Interviewer: What surface does this minibinder cover on its target, a glutamine amidotransferase domain-containing protein from Prolixibacteraceae?

Designer: Mostly loops, with a little helix and strand, presenting a mix of aromatic, aliphatic and charged side chains. Every structure and binding outcome we discuss is computed from predicted interfaces rather than measured.

Interviewer: The target sequence is: MAKIVVVNNAEPGIREFAEPIVQIISDAGSTPAFIEYAECPATNLNAFDGIILSGSPQGDDIVEHHAPYFQWIKDFEKPVLGICAGHHVTGYLYGSELLRSQEPESGDFEVEIVKTDPLFNELPQKFTVRQMHNDSITVPNDFELLLTSSTCKNQLMKHKNKPLYTCQFHPEFYNHRLILNFIALCG

The 87-residue starting binder is: GAEEKRREFAELRVAARRRIAEILASSDDRAEEKLRAFEDEVVAIVERDYADDPKKSRENVIFINRMIDYALVMHQQAREARRRARQ

Predicted starting complex, target first:
């Protein structure tokens, strides 16, 4: 079964955003691991079959502080899923523009698939997601858009050449199928 | 100064997380109502106490709002899962 590490993007010890993801991996029959974001540079990440980056309660202002701990993303070739704060940090490293408070979303919103991908197996063309963000990011040149919505354009993007996915919403709430499809990519 | 405010903010976050956990652990049918009331109370305190530091006020409000929203959704899903298991 796949070994998948969850990287906590919150301050050390604040695990409420990461622990549900760990539980989803465990419930799927895979082997979860957990590390704090600052441990990434000293961790042999290639020992894992995939990586999930959690969101954070501390807002989007932490991106520049966190980015140095995520430099490995550019050279990492195995599957990665970045959620909310993970979406923003990844976009920052790849040159996304930050759109401050231009596309805020809080609560339940509908997203739409605009390009097919195995990540969406068994998901409908449109589905409900949970949002908690004020800021958003543009799709950088190395990425392509896979999900959009009427209220925020970049809901999920994928690197053109490797299985690096990031999403603005929190799939750990209503979209466990998406996380299970991601785990299937890690095999 | 800045160090004292950093400690005060850290203590507020610990206290808030503890209170949220207490509300959830009660298994109270009114957990959602209590979480929303607690959110309103803490946000009002933060906005009052950090009125002269808008950046810190915003950071603290975001933290509280996100922690409460996470707790509410997780609570609702746990209740739904238990309801379905009994069927």
């Amino acid at each position: 079964m796949a070994k998948i590490v969850v990287v906590n993007n919150a301050e050390p010890g604040i695990r409420e955003f990461a622990e549900p993801i760990v539980q989803i991996i465990s419930d799927a029959g895979s082997t979860p691991a957990f590390i704090e974001y600052a441990e990434c540079p000293a961790t042999n990440l290639n020992a894992f079959d995939g990586i999930i980056l959690s969101g954070s309660p501390q807002g989007d202002d932490i991106v520049e502080h966190h980015a140095p701990y995520f430099q490995w993303i550019k050279d990492f070739e195995k599957p990665v899923l970045g959620i909310c704060a993970g979406h923003h940090v990844t976009g920052y490293l790849y040159g996304s523009e930050l759109l401050r408070s231009q596309e805020p979303e809080s609560g339940d919103f509908e997203v739409e698939i605009v390009k097919t991908d195995p990540l969406f197996n068994e998901l409908p063309q449109k589905f409900t997601v949970r949002q908690m963000h004020n800021d958003s990011i543009t799709v950088p040149n190395d990425f392509e858009l896979l999900l959009t919505s009427s209220t925020c354009k970049n809901q999920l993007m994928k690197h053109k050449n490797k299985p690096l996915y990031t999403c603005q919403f929190h799939p750990e709430f209503y979209n466990h199928r998406l996380i299970l499809n991601f785990i299937a990519l890690c095999g | 100064g800045a160090e004292e405010k950093r400690r005060e903010f850290a203590e507020l976050r610990v206290a808030a997380r503890r209170r949220i956990a207490e509300i959830l652990a009660s298994s109270d049918d009114r957990a959602e109502e209590k979480l929303r009331a607690f959110e309103d109370e803490v946000v009002a305190i933060v906005e009052r106490d950090y009125a002269d530091d808008p950046k810190k006020s915003r950071e603290n409000v975001i933290f509280i709002n996100r922690m409460i929203d996470y707790a509410l959704v997780m609570h609702q899903q746990a209740r739904e899962a238990r309801r379905r298991a009994r069927q």

How do they meet?

Designer: The binder's third helix lies across the site, while its first helix reaches the target's loop from Glu11 to Glu16. Each round is compared with the template, the best design so far.

Interviewer: Round one is R66I/M74F/Q77Y. Which way does binding move?

Designer: Sharply downward, in the prediction. Binder Arg66 has a salt bridge to target Asp60 and hydrogen bonds to the backbone of Ser56 and Met132. Isoleucine trades these for nonpolar contact with target Phe17 and Met132. Both new aromatics reach target His176, but the binder shifts and its first helix loses polar contacts. No single change can be blamed, and the template stays.

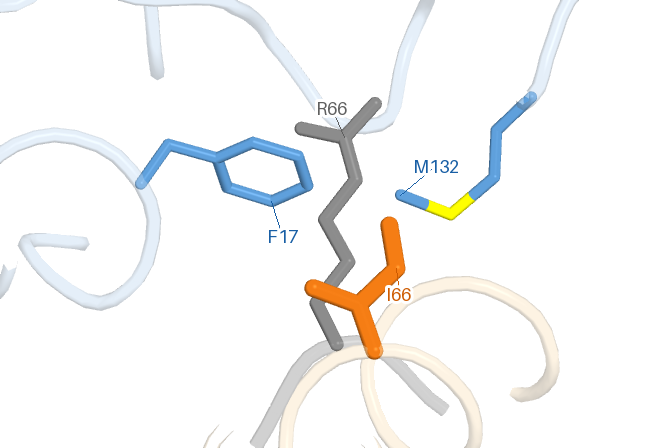
R66I beside target Phe17 and Met132, with the old binder laid onto the new pose, the old side chain gray, the new orange and target residues blue. Dashes in these pictures mark polar contacts in a single prediction; only those that persist from model to model count as bonds in the text.

Interviewer: Is R17H/M74W/Q77M a gain in affinity?

Designer: No, predicted affinity falls steeply. In the template, binder Arg17 pairs with target Glu16, and binder Met74 rests against target Pro20 and Phe173. Losing the charge or adding bulk could hurt, but the variant cannot be placed reliably, so its contacts are unknown.

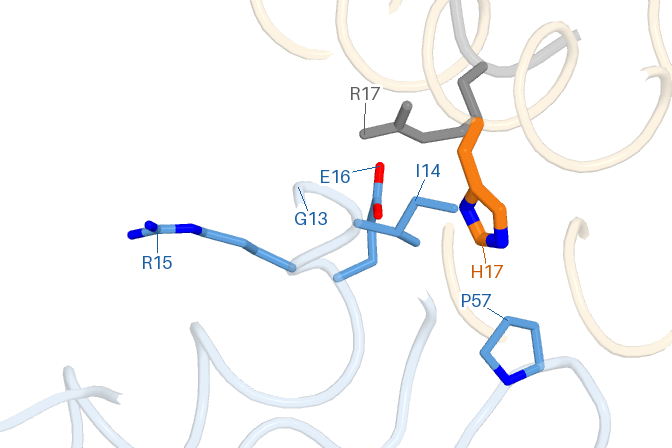
R17H near target Gly13, Ile14 and Glu16.

Interviewer: Does R17P/E59D/Y70L improve binding, or is it a liability?

Designer: It's a severe predicted liability, with no dependable pose. Binder Tyr70 sits among target Phe17, Met132 and Phe173 and hydrogen bonds to Glu172, which leucine cannot do. Proline also removes binder Arg17's salt bridge and may distort the first helix.

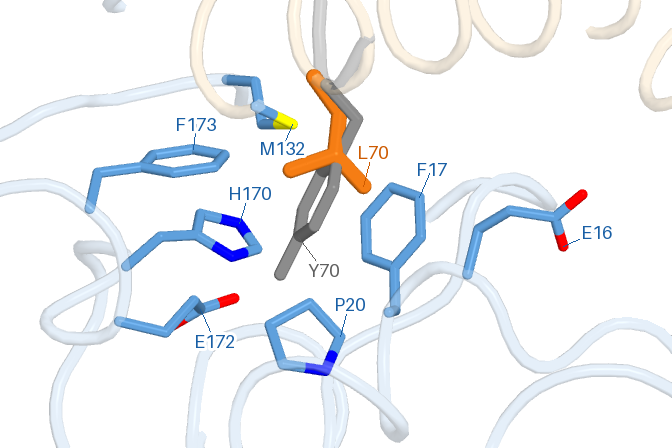
Y70L laid onto the earlier design's pose, near target Phe17, Met132, Glu172 and Phe173.

Interviewer: Does R13N/Y70K/V73M strengthen or weaken the complex?

Designer: It's predicted to weaken it greatly. The binder gives up Arg13's pairing with target Glu11, puts a charge in Tyr70's largely nonpolar surroundings, and lengthens Val73. Any could contribute, but the new arrangement is too uncertain to tell.

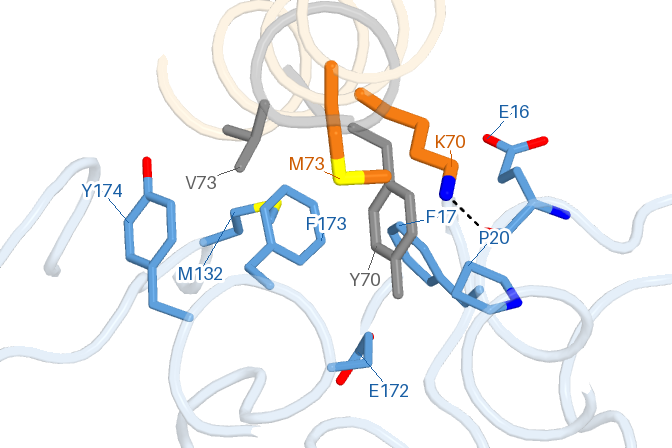
Y70K and V73M with target Phe17, Glu172, Phe173 and Tyr174.

Interviewer: Which direction does R17F/D69Y/Y70W take binding?

Designer: Far downward, as modelled, and no clear placement emerges. The salt bridges from binder Arg17 to target Glu16 and from binder Asp69 to target Arg130 become impossible. Tryptophan may also be too large for the tyrosine's space.

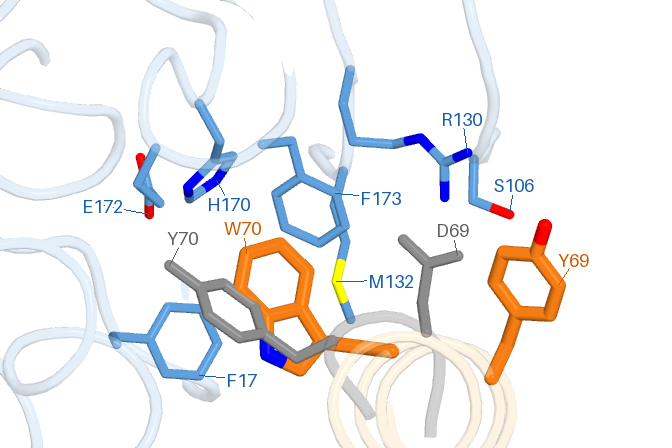
Y70W and D69Y near target Phe17, Arg130, Met132 and Phe173.

Interviewer: Is V73E a gain-of-affinity substitution?

Designer: No, on its own it greatly reduces predicted affinity. Binder Val73 nestles against target Arg130, Phe173 and Tyr174. The variant's pose is unresolved, but I infer that burying a carboxylate beside those rings is costly, even with an arginine nearby. The starting design remains the template.

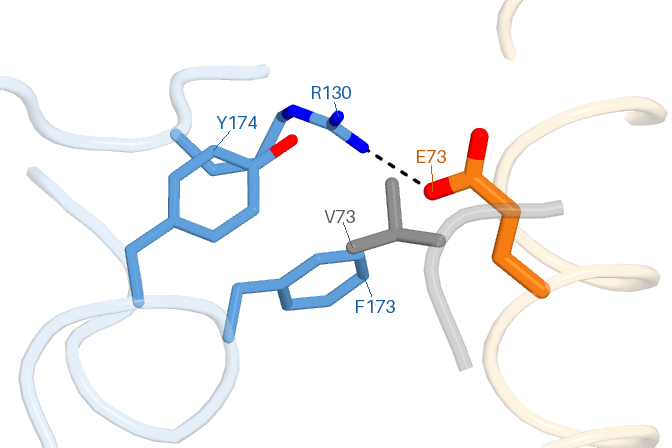
V73E beside target Arg130, Phe173 and Tyr174.

Interviewer: Is E8R/D40R/R66Y an improvement or a liability?

Designer: It improves predicted binding. Binder Tyr66 gives up the arginine's polar links, lies against target Phe17, Met132 and Phe173, and hydrogen bonds to Glu172. A ring with a hydroxyl plausibly suits this nonpolar patch with its acidic edge. The pose shifts, and binder Lys56 takes over from Arg13 in pairing with target Glu11.

Binder positions 8 and 40 make no lasting target contact before or after, but their added positive charge could matter near an acidic surface, so tyrosine cannot take sole credit. All three changes enter the template.

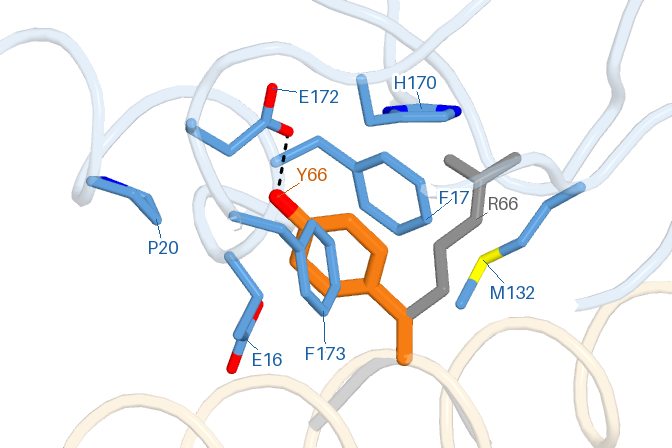
R66Y among target Phe17, Met132, Glu172 and Phe173, with the old binder laid onto the new pose.

Interviewer: Does F63V make the complex stronger or weaker?

Designer: Stronger, by the prediction. Binder Val63 touches target Ile14, Glu16 and Pro57, just as phenylalanine does. Elsewhere, binder Phe9 now reaches target Ile14, and binder Tyr66 settles against target Glu16 and Glu172, although binder Arg17 loses a salt bridge to target Glu19. The smaller side chain may let its neighbours seat better. Val63 is carried forward.

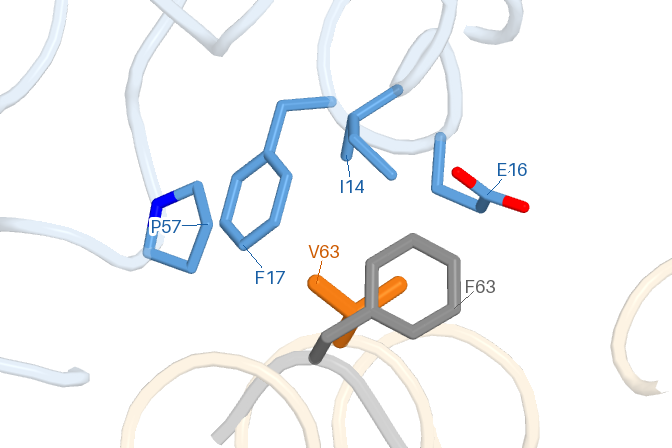
F63V with target Ile14, Glu16, Phe17 and Pro57.

Interviewer: Does K55E move binding up or down?

Designer: Neither way appreciably, as computed. Binder Lys55 forms a salt bridge with target Asp61, whereas glutamate puts like charges together. That sounds costly, so the indifference suggests this pairing contributes little. The template keeps lysine.

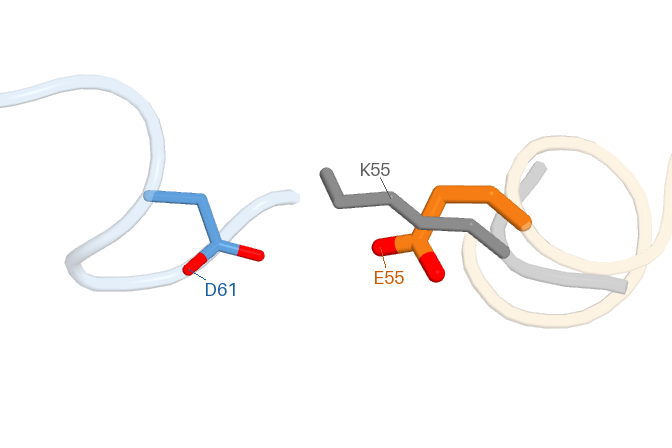
K55E beside target Asp61.

Interviewer: Does I62H/Y70F/A78R gain affinity?

Designer: No, predicted affinity is about the same. Binder His62 keeps the contact with target Pro57 and adds a hydrogen bond to its backbone. Binder Phe70 loses tyrosine's bond to the backbone of target Glu172, yet still lies against that residue, Pro20 and Phe173. Binder position 78 stays out of contact. The ring at 70 may matter more than the hydroxyl, though the changes could offset each other. None is kept.

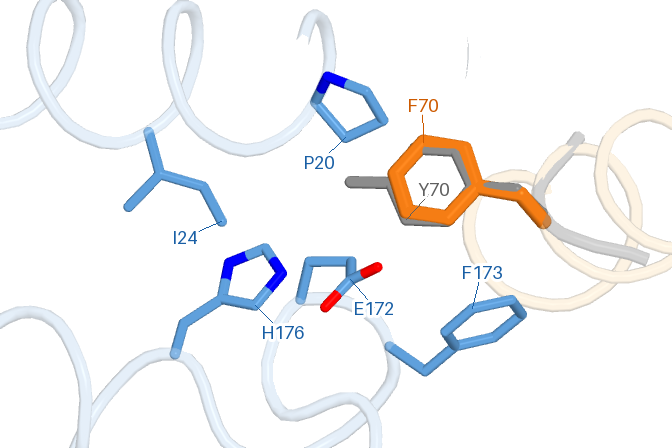
Y70F near target Pro20, Glu172 and Phe173.

Interviewer: Does V43I help binding or hinder it?

Designer: Neither; it's predicted to be neutral. This position is on the binder's second helix, and neither side chain engages the target. The bridge from binder Lys55 to target Asp61 disappears, for no reason evident in the contacts. Valine stays.

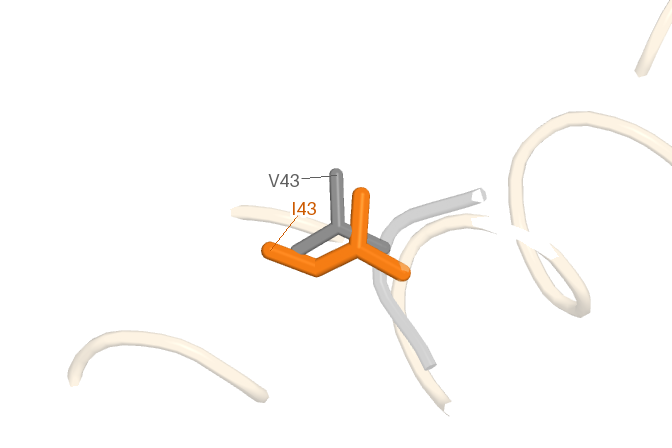
V43I, with no target residue close enough to be drawn.

Interviewer: Does K55R/D69Q/V73Y strengthen or weaken the complex?

Designer: It does neither in the prediction. Binder Arg55 only grazes target Asp61, and binder Gln69 replaces the salt bridge to target Arg130 with a hydrogen bond. Binder Tyr73 keeps valine's aromatic neighbours and adds hydrogen bonds to target His176 and the Phe173 backbone, while binder Met74 loses touch with both. Gains and losses may cancel, and the template stands.

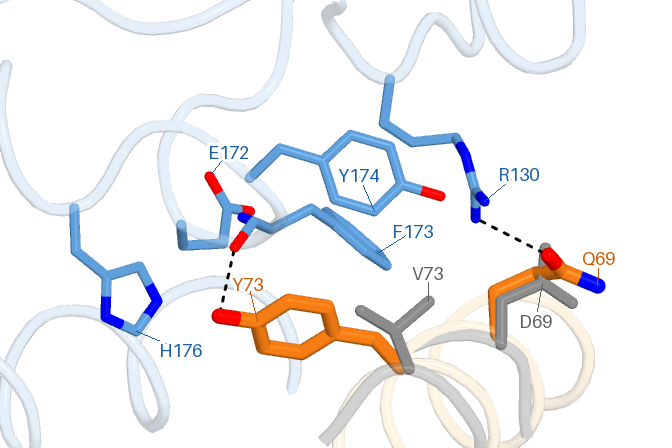
V73Y and D69Q with target Arg130, Phe173, Tyr174 and His176.

Interviewer: Where does binding go with K56M/V63L/Y70K?

Designer: Downward; modelled binding deteriorates. Binder Met56 loses the salt bridge to target Glu11, and binder Leu63 exchanges target Pro57 for Phe17. Binder Lys70 keeps tyrosine's neighbours but lacks its ring and its bond to the target backbone. Binder Phe9 also leaves target Ile14. These effects cannot be separated, and the set is dropped.

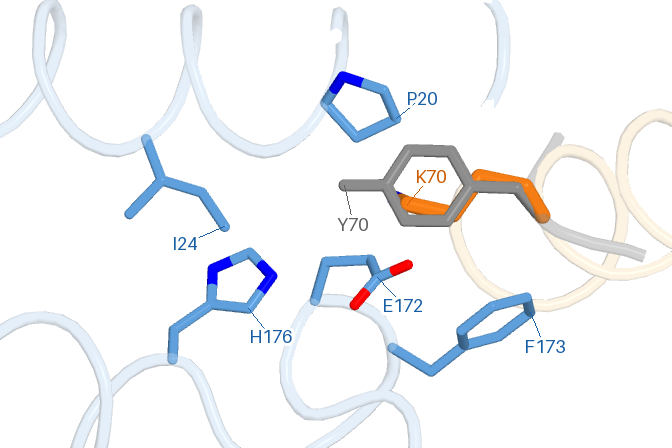
Y70K near target Pro20, Glu172 and Phe173.

Interviewer: Does E59Q raise affinity?

Designer: No, expected affinity is essentially unchanged. Binder Glu59 sits near the negative charges of target Glu11 and Asp61. Glutamine removes that mismatch and touches target Pro57 as well as Gln58. The repulsion is presumably mild, and the template retains glutamate.

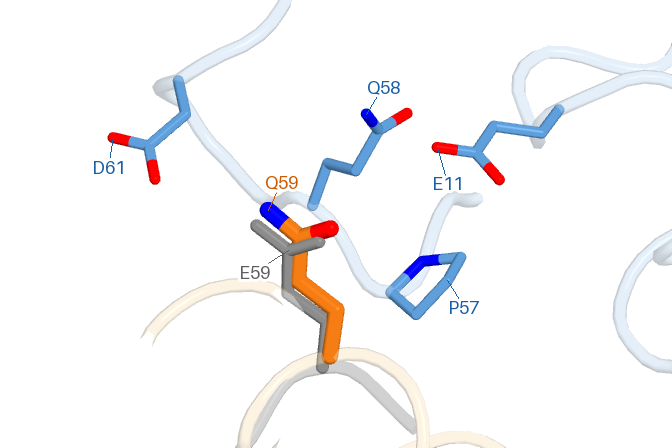
E59Q among target Glu11, Pro57, Gln58 and Asp61.

Interviewer: Is S27D/R30D/M74R a benefit or a liability?

Designer: Neither; computed binding holds about level. Binder positions 27 and 30 lie in a loop with no persistent target contact either way. Binder Met74 leans on target Phe173 and His176, whereas arginine merely brushes His176, so methionine's contacts seem dispensable here. The template is unchanged.

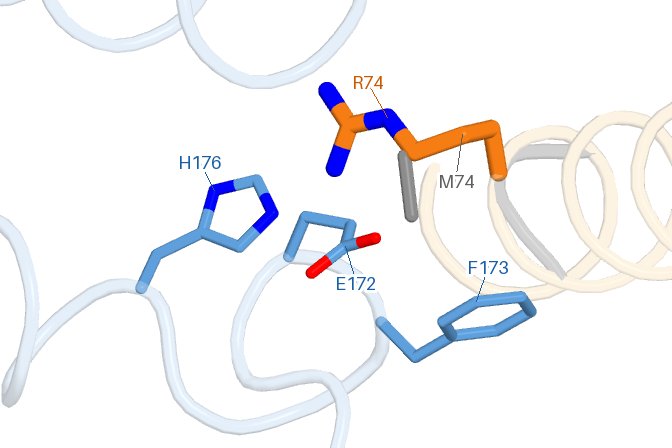
M74R near target Glu172, Phe173 and His176.

Interviewer: Does K55Q tighten or loosen the complex?

Designer: Neither, as predicted. The binder's salt bridge to target Asp61 becomes a hydrogen bond. Positive, negative and neutral side chains fare alike here, suggesting little charge preference. Lysine remains.

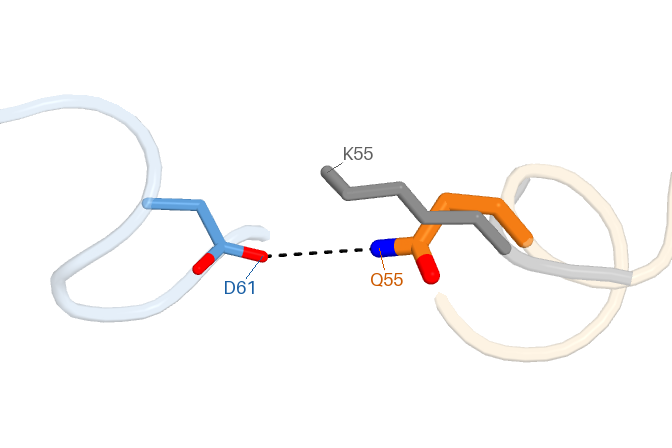
K55Q beside target Asp61.

Interviewer: For R13E/E59R/Y70R, which way does binding shift?

Designer: Downward, in the prediction. Binder Arg13 hydrogen bonds to the backbone of target Gly13 and pairs with Glu16; glutamate loses both links and puts acid beside acid. Binder Arg59 gains a bridge to target Glu11, but binder Lys55 and Lys56 lose theirs. Binder Arg70 keeps the bond to target Glu172's backbone while giving up the ring. The charge reversal at 13 and the missing ring are plausible causes, though neither is isolated. The template stays.

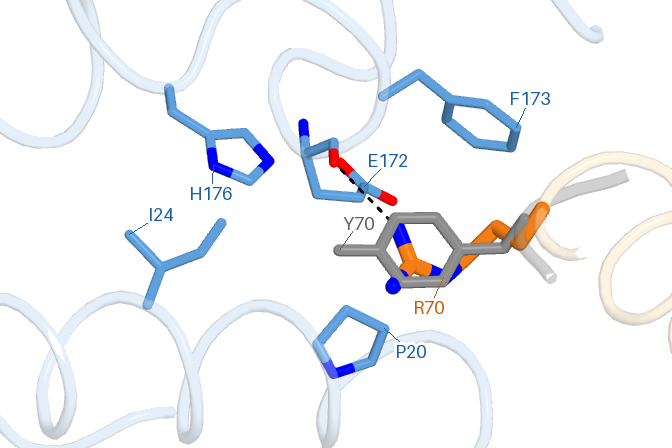
Y70R near target Pro20, Glu172 and Phe173.

Interviewer: Which design ranks highest overall?

Designer: The one carrying E8R/D40R/F63V/R66Y. It is predicted to bind far better than the start, with a confidently modelled interface.

Its sequence is: GAEEKRRRFAELRVAARRRIAEILASSDDRAEEKLRAFEREVVAIVERDYADDPKKSRENVIVINYMIDYALVMHQQAREARRRARQ

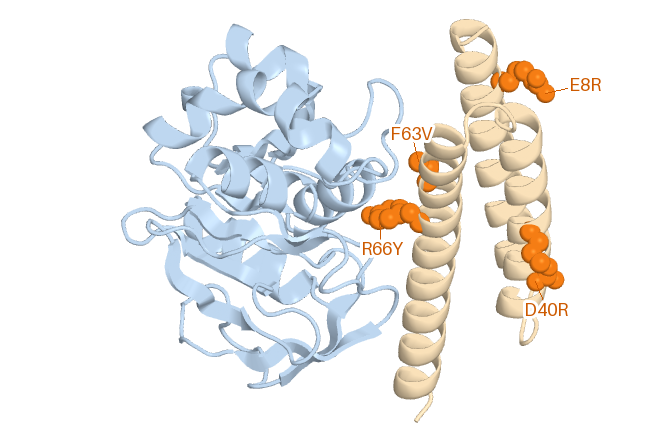
The whole final complex, with the target pale blue, the binder pale orange and the E8R/D40R/F63V/R66Y side chains as orange spheres.

Interviewer: What does this target want from a binder?

Designer: The predictions favor a helix presenting aromatic rings at the centre of the site. Binder Tyr66 meets target Phe17, Met132 and Phe173 and hydrogen bonds to Glu172, though its benefit appears only together with binder Arg8 and Arg40. At binder position 70, tyrosine or phenylalanine suits target Pro20 and Phe173. At 63, compact valine is favored over phenylalanine against target Ile14 and Pro57, and 73 accepts valine or, alongside other changes, tyrosine.

Around that core, the favored design pairs binder Arg13 and Arg17 with target Glu16, binder Lys56 with target Glu11, and binder Asp69 with target Arg130. Binder positions 55, 59 and 74 appear more forgiving, so a contact's presence need not mean it contributes much.

The predictions argue against glutamate at binder position 73, at least in the starting pose. They also disfavor every set that removes the binder's Arg13 or Arg17, or puts leucine, lysine, arginine or tryptophan at 70, although those warnings all come from combined changes.